User: Which surface of the DM2 domain-containing protein from Vitrella brassicaformis does this antibody Fv cover?

Target: MAAAAAAKKVGGLHKAMQLSPALASFMGRKQASRIDVNKAIWAHIKQNNLQKEKELRTILPDAQLKPLLSDREELNMFELPRELNKHFTKLPEADK

Starting binder: VH: QVQLQQSGPELVRPGVSVKISCKGSGYEGINESMHWVKQSHAKSLEWIGVFEFGIDLINYNQKFKGRATMTVDKSSSTAYMELARLTSEDSAIYYCAREVLDFLDDELIWYWGQGTSVTVSS VL: DIVLTQSPASLAVSLGQRATISCRASESLKSGRGTLLNWFQQKPGQPPKLLISAASTRASGVPARFIGSGSGTDFSLNIHPVEEDDTAMYFCQQYKRLRSTFGGGTKLEIK

Here is the predicted structure of the unmutated complex.
């Protein structure tokens, strides 16, 4: 069976987060989960052919992605979480 | 801890197909992929293909293209690899292996199934 | 396809000494700021286990005596001091491309 650690990590990835201004502009909304952001980033990468030829795990950011990715000209896909995590802040606990 | 449970040993005749299952959990995560790997009698590892879950990308080793088919049933958290037109050279141990980039901990993790022995008797 | 050539194919090392395993890639494994090479350990009767990612990053729970190094096309795995539990096959793997490949493996024995 799946480990409890895997279930915990999946639950955390669905949690709504406050987005940085740059990421909110890209997403078109002020809050989203890490999973929602990752899906949108990859949809953009594929739609705009931002993967390096013959090296599909290498990303060549365009003008829309560079503000999210430290203005990098090239990064591997395993660098994406580290870069994107800079753009999330926990939402305040429910205040009324 | 994530565990991958593979289907049991197969003893088959040449010319038939075998379909190996690999049951895990949560194949809906980001930055995850499932690999299939053949290990022959000489202990060498030969990559068969990969399914990248986050981007729904499938890529096969050219040697296995047209014979190997990888699929995923997300509702049952089970990945499959079917290998067609078996010969004695296909006798080997077959592994599923899940590559995970842990978004929260920024760590690359690999989980391997226990292996499925396939014996093709001539 | 990127070809990985491991050497030696077999290595016998005295307990407490250093084992060095090399892996040469047919092209650079650099992508962005990373070098996309893994080292796996496979003990007898077990599936492989990740030791090192990104050429030099130890996986969680891997002892500090396992040191990966190298960049570009030339890589090594150093094990120092070698312990009896280190008897295994060791494989390098490139993951720069989706069409991943493995080195031929190195059998380490404690003499």

Model: It covers a helical face bearing Leu13, Ile35, Trp42 and Phe78, plus loops around Arg57 and Asn76. Every structure and outcome here is a computed prediction, untested by experiment. H: and L: mark the binder's heavy and light chains, each numbered sequentially; unprefixed residues are the target's. Each round is compared with the parent, the best design so far.

User: Which direction does binding move with H:Ile30Thr and H:Asp106Gly?

Model: Downward, the predictions say. H:Ile30 packs against Leu13, Ile35 and Asn38, whereas threonine only hydrogen-bonds to Asn38. Glycine gives up the salt bridge from H:Asp106 to Arg82, and H:Phe103 loses hold of Asn85. Either mutation could be responsible.

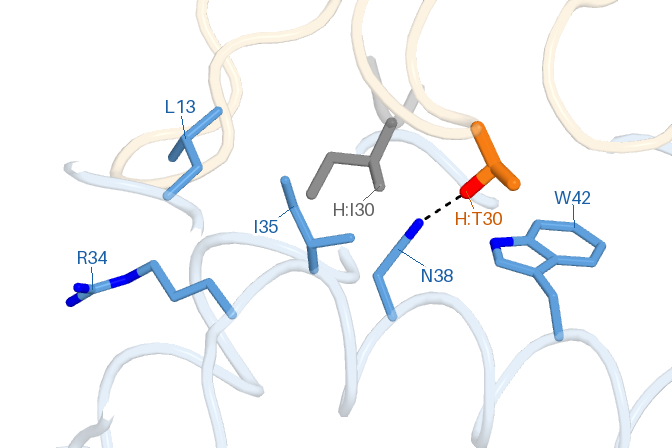
H:Ile30Thr near Leu13, Ile35 and Asn38, with the old side chain gray, the new one orange and target residues blue. The close-ups each come from a single predicted structure, whose polar contacts are dashed; some don't hold up in repeat predictions, and the text doesn't count them.

User: Identify the impact of H:Glu52Tyr and L:Ser31Asn on binding strength.

Model: Predicted strength falls sharply, and no reliable pose emerges. In the parent, H:Glu52 forms a salt bridge with Arg57, which tyrosine cannot do, while L:Ser31 hydrogen-bonds to Thr58 and, through its backbone, Asn76.

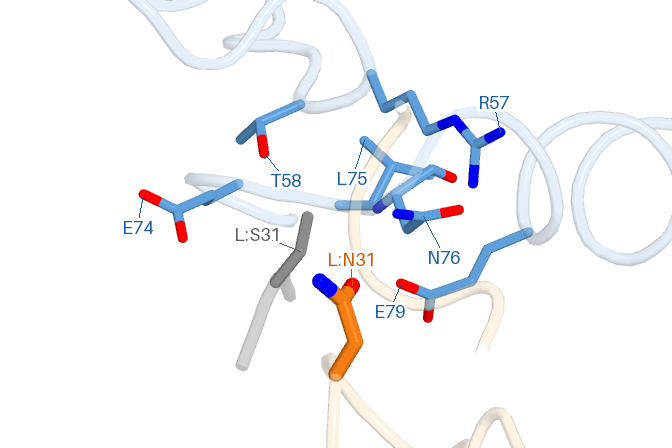
L:Ser31Asn near Thr58 and Asn76.

User: Rate H:Ile55Met with L:Tyr95Arg.

Model: Very harmful, by prediction. Methionine still lies against Trp42 and Lys46 and adds Ala43, but the backbone hydrogen bond to Lys46 goes. Arginine loses both L:Tyr95's backbone bond to Arg57 and its packing on Phe78, perhaps repelled by Arg57. The binder shifts, breaking H:Glu99's salt bridge to that same arginine.

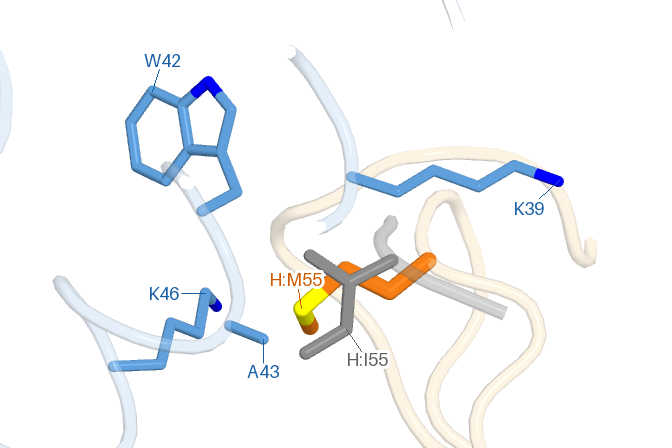
H:Ile55Met near Trp42, Ala43 and Lys46, with the old binder laid onto the new pose.

User: Explain what H:Leu104Gln and L:Ser31Lys do to binding.

Model: They severely impair modelled binding and leave the pose uncertain. H:Leu104, which rests against Leu13 and Arg34, turns polar, while a long, charged side chain replaces the serine beside Thr58. Their effects cannot be separated.

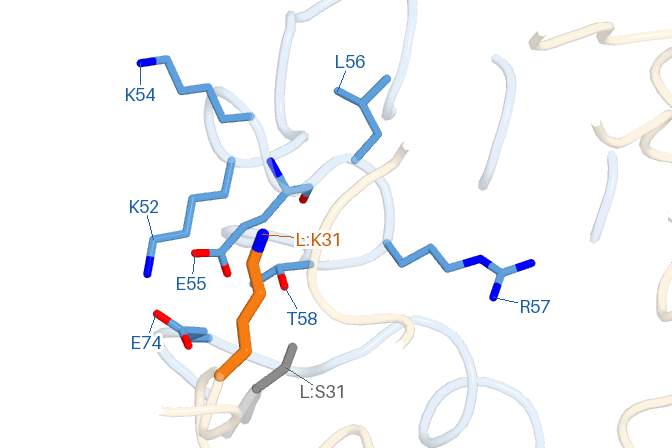
L:Ser31Lys near Glu55, Arg57 and Thr58, with the variant laid onto the parent's pose.

User: Which way does binding go with L:Leu36Thr?

Model: Steeply downward in the prediction, with no dependable pose. L:Leu36 packs against Asn76 and Phe78. Threonine is shorter and more polar, so it probably cannot cover the phenylalanine ring as well.

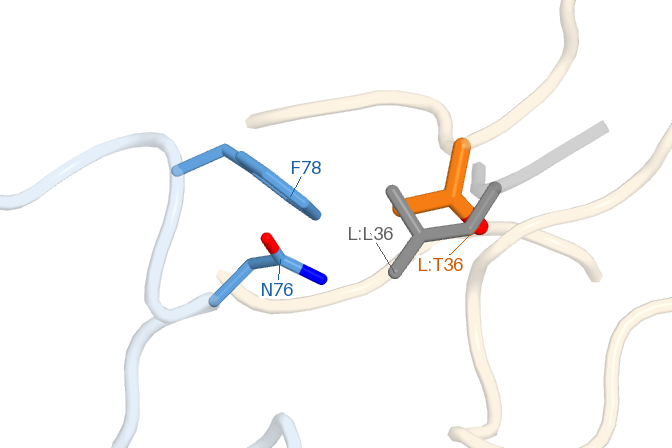
L:Leu36Thr beside Asn76 and Phe78.

User: What is the impact of L:Ser31Tyr?

Model: Computed binding strength drops greatly, and the binder's placement is doubtful. With the serine changed alone, this position is implicated directly. Together with the asparagine and lysine variants, it suggests little room beside Thr58 and Asn76.

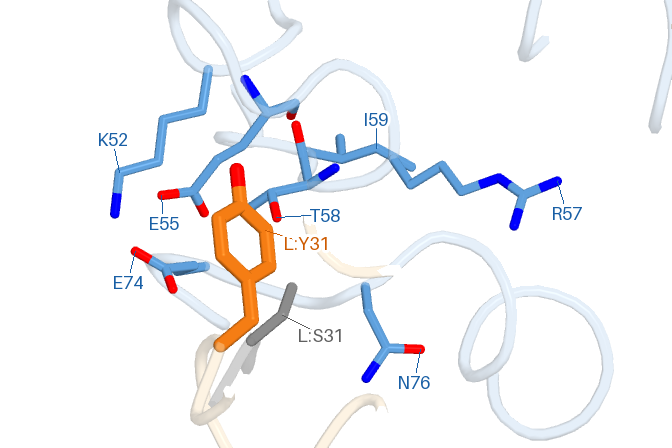
L:Ser31Tyr near Thr58 and Asn76, with the variant laid onto the parent's pose.

User: How would you rate H:Gly54Pro?

Model: Beneficial, the predictions suggest, and it becomes the parent. Glycine makes no lasting target contact, whereas proline sits against Trp42, offering the aromatic ring a nonpolar partner and possibly stiffening CDR-H2. H:Asn31 gains a hydrogen bond to Asn38, and CDR-H3 reaches Phe88 and Gly12, although L:Gly32 loses its backbone bond to Glu74.

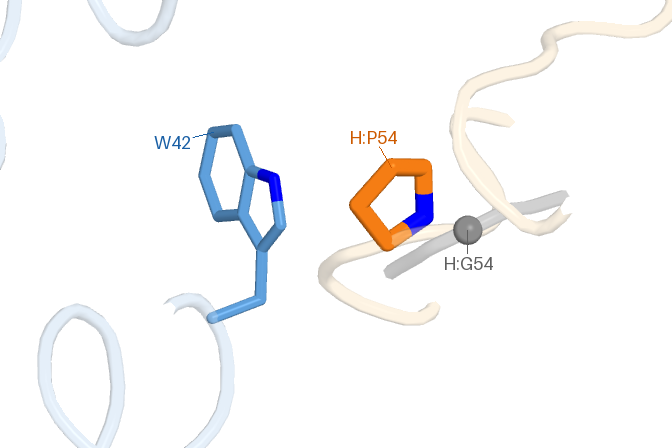
H:Gly54Pro beside Trp42.

User: What does L:Tyr95Thr do to binding?

Model: It impairs predicted binding. Threonine touches and hydrogen-bonds to Arg57, but tyrosine's backbone bond to that residue and its packing against Phe78 disappear. L:Leu36 also slips off Asn76. The ring may help seat this part of the light chain.

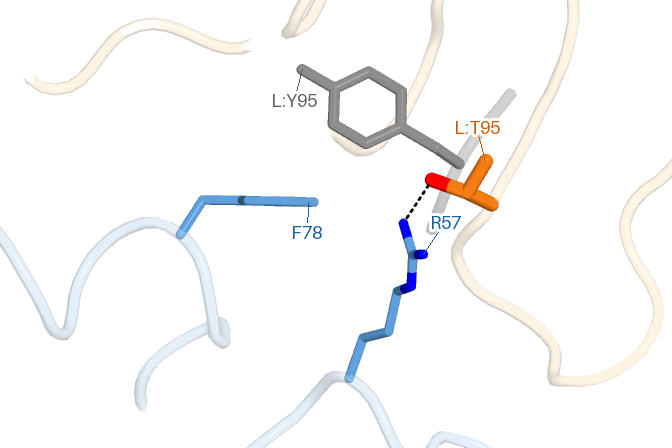
L:Tyr95Thr near Arg57 and Phe78.

User: Where does binding move with H:Ser33Asn and L:Arg97Lys?

Model: Far downward, as modelled. H:Ser33 hydrogen-bonds to Arg57, which asparagine only grazes. L:Arg97 has just faint contact with Lys54, Glu55 and Arg57, and lysine only brushes the last. The recently gained Asn38 bond and Phe88 contact also go. The lost serine bond is a plausible cause, but it is not tested alone.

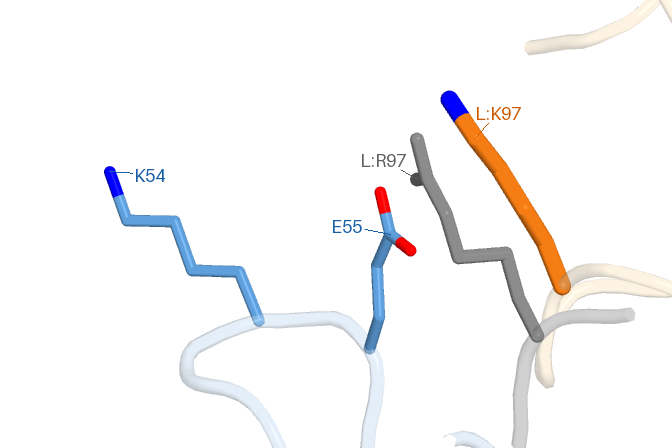
L:Arg97Lys near Lys54 and Glu55.

User: Identify the impact of L:Ser31Val with L:Tyr95Leu.

Model: Expected binding strength decreases greatly. Valine keeps the backbone bond to Asn76 and packs against Thr58 and Asn76. Leucine leans on Arg57 but forfeits tyrosine's backbone bond and Phe78 contact. New contacts elsewhere, including H:His35 to Arg57 and L:Leu98 to Lys54, apparently do not compensate.

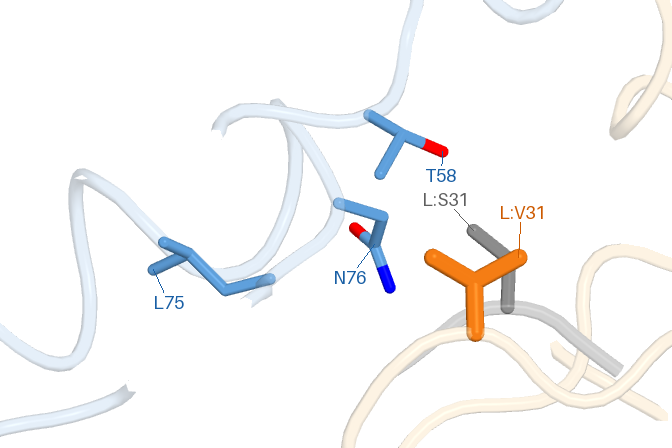
L:Ser31Val near Thr58, Leu75 and Asn76.

User: Rate H:Ile55Thr together with H:Phe103Leu.

Model: Favorable in the prediction, so both enter the parent. Threonine stays on Trp42 but drops isoleucine's Gln51 contact and backbone bond to Lys46. Leucine retains Leu13, Arg34, Asn38 and the backbone bond to Asn85, adding Ile35 while giving up packing on Pro81, Leu84, Asn85 and Phe88.

Nearby, H:Leu57 meets Leu56, and H:Leu104 leaves Lys9 and Gly12 and gains a backbone bond to Asn85. Smaller side chains may let the loops settle better, though neither mutation can take sole credit.

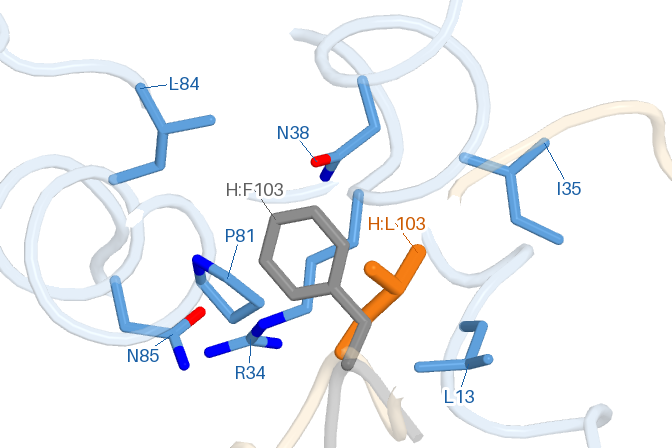
H:Phe103Leu among Leu13, Arg34, Ile35, Asn38 and Asn85.

User: Explain what L:Ser100Glu does.

Model: It weakens computed binding. The serine has no stable target contact, while glutamate packs against Arg57 and forms a salt bridge. However, H:Ser33 loses its hydrogen bond to Arg57. The arginine already has acidic partners, so another may just disturb the arrangement.

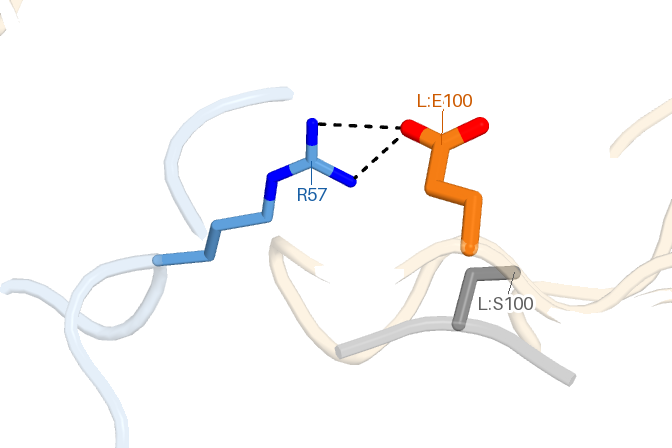
L:Ser100Glu beside Arg57.

User: Which direction does binding take with L:Tyr95Asp?

Model: Sharply downward, by prediction. Aspartate still touches Phe78 and trades the backbone bond to Arg57 for a salt bridge. H:Asn31 loses a hydrogen bond to Trp42, and L:Glu27 approaches the like-charged Glu55. Burying more negative charge near Arg57 may cost more than it returns.

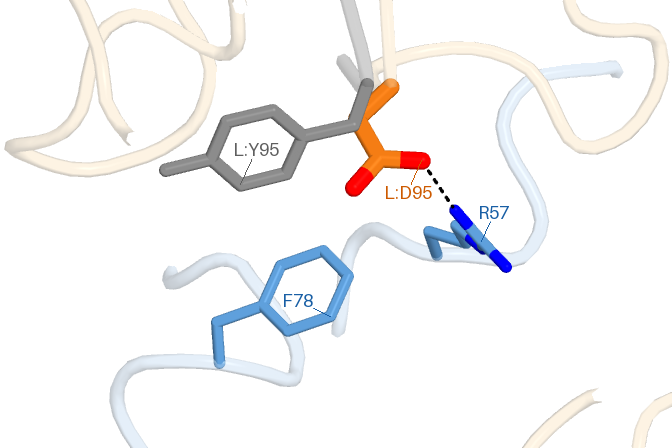
L:Tyr95Asp near Arg57 and Phe78.

User: What impact do H:Asn31Gln and L:Leu36Lys have?

Model: Modelled binding strength plunges, with no trustworthy pose. Glutamine lengthens a side chain that hydrogen-bonds to Trp42 in the parent, and lysine brings a charge to the leucine's place against Asn76 and Phe78. This fits a need for nonpolar packing there, though either mutation may contribute.

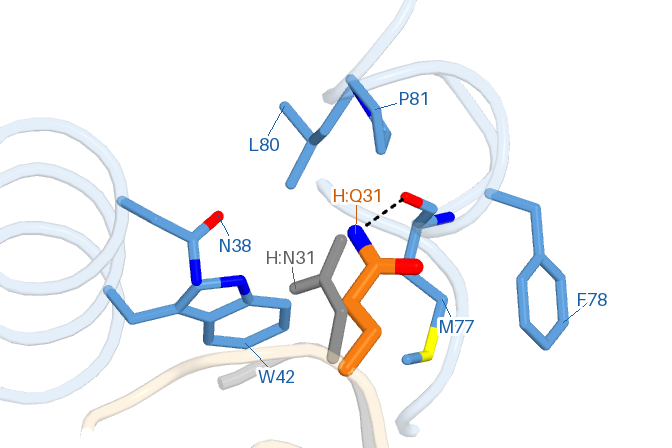
H:Asn31Gln near Asn38, Trp42 and Met77.

User: How do H:Asp105Thr and L:Arg97Ile rate?

Model: Beneficial, as computed, and both are carried forward. Neither aspartate nor threonine at H:105 holds a target contact. Isoleucine packs against Glu55, where arginine merely skims the loop, and H:Glu28 gains contact with Val10. A compact nonpolar group may suit this loop better, but the contacts cannot reveal what H:Thr105 contributes.

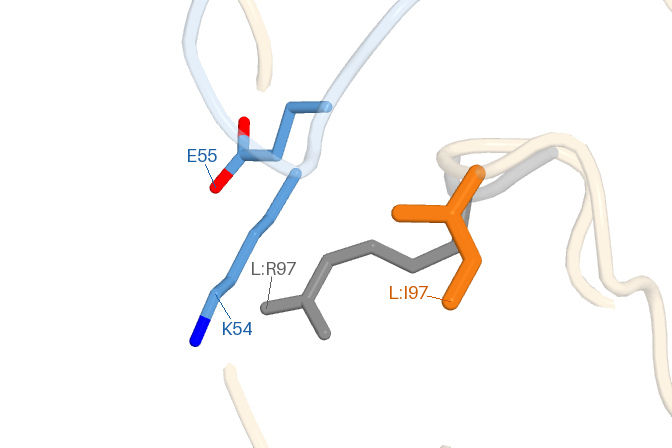
L:Arg97Ile near Lys54 and Glu55.

User: What do H:Leu104Tyr and L:Tyr95Thr do to binding?

Model: They impair it, according to the prediction. The new tyrosine keeps leucine's Arg34 contact and backbone bond to Asn85, and adds packing and a hydrogen bond at Gly12. Threonine, however, only brushes Arg57 and Phe78, and H:Leu57 leaves Leu56. Since L:Tyr95Thr is unfavorable alone, it could account for the decline.

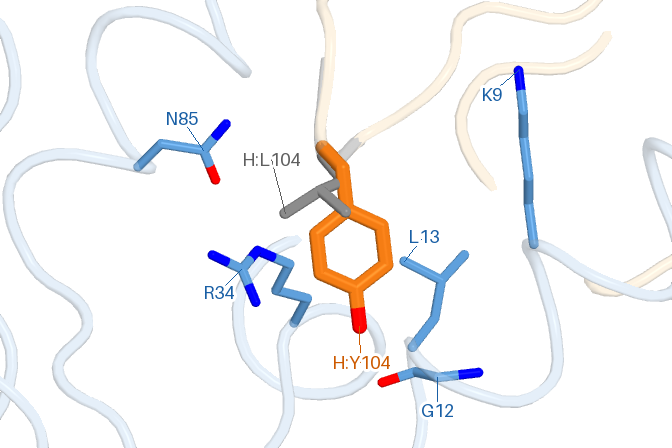
H:Leu104Tyr near Gly12, Arg34 and Asn85.

User: Which design is best overall, and what does this target want?

Model: The best combines H:Gly54Pro, H:Ile55Thr, H:Phe103Leu, H:Asp105Thr and L:Arg97Ile. It is predicted to bind far better than the start, with a confidently modelled interface.

Final binder: VH: QVQLQQSGPELVRPGVSVKISCKGSGYEGINESMHWVKQSHAKSLEWIGVFEFPTDLINYNQKFKGRATMTVDKSSSTAYMELARLTSEDSAIYYCAREVLDLLTDELIWYWGQGTSVTVSS VL: DIVLTQSPASLAVSLGQRATISCRASESLKSGRGTLLNWFQQKPGQPPKLLISAASTRASGVPARFIGSGSGTDFSLNIHPVEEDDTAMYFCQQYKILRSTFGGGTKLEIK

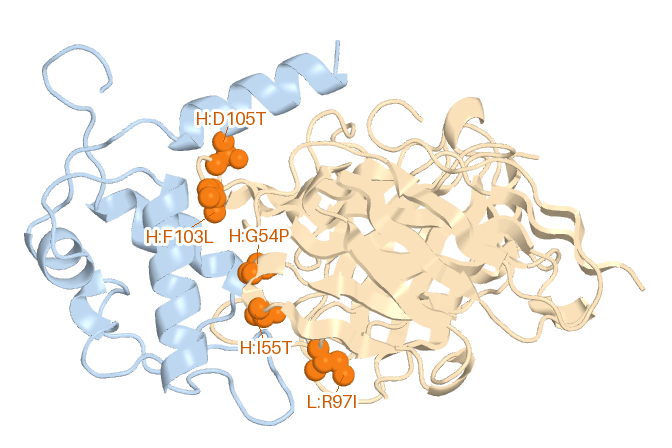
The whole final complex, with the target pale blue, the binder pale orange and side chains that differ from the start as orange spheres.

The predictions favor nonpolar cover for Phe78, from L:Leu36, L:Tyr95, H:Leu101 and H:Leu108, and a proline at H:54 against Trp42. H:Ile30 and H:Leu103 supply aliphatic packing around Ile35, while CDR-H3's backbone bonds to Asn85. Arg57 is held by H:Glu52, H:Glu99, H:Ser33 and the backbone of L:Tyr95, and a small serine at L:31 fits beside Thr58 and Asn76. Leucine at H:103, threonine at H:55 and H:105, and isoleucine at L:97 are supported only as parts of paired changes.

The predictions disfavor enlarging L:Ser31, making L:Leu36 polar or charged, replacing L:Tyr95, and crowding more acids around Arg57, even when they form a new salt bridge.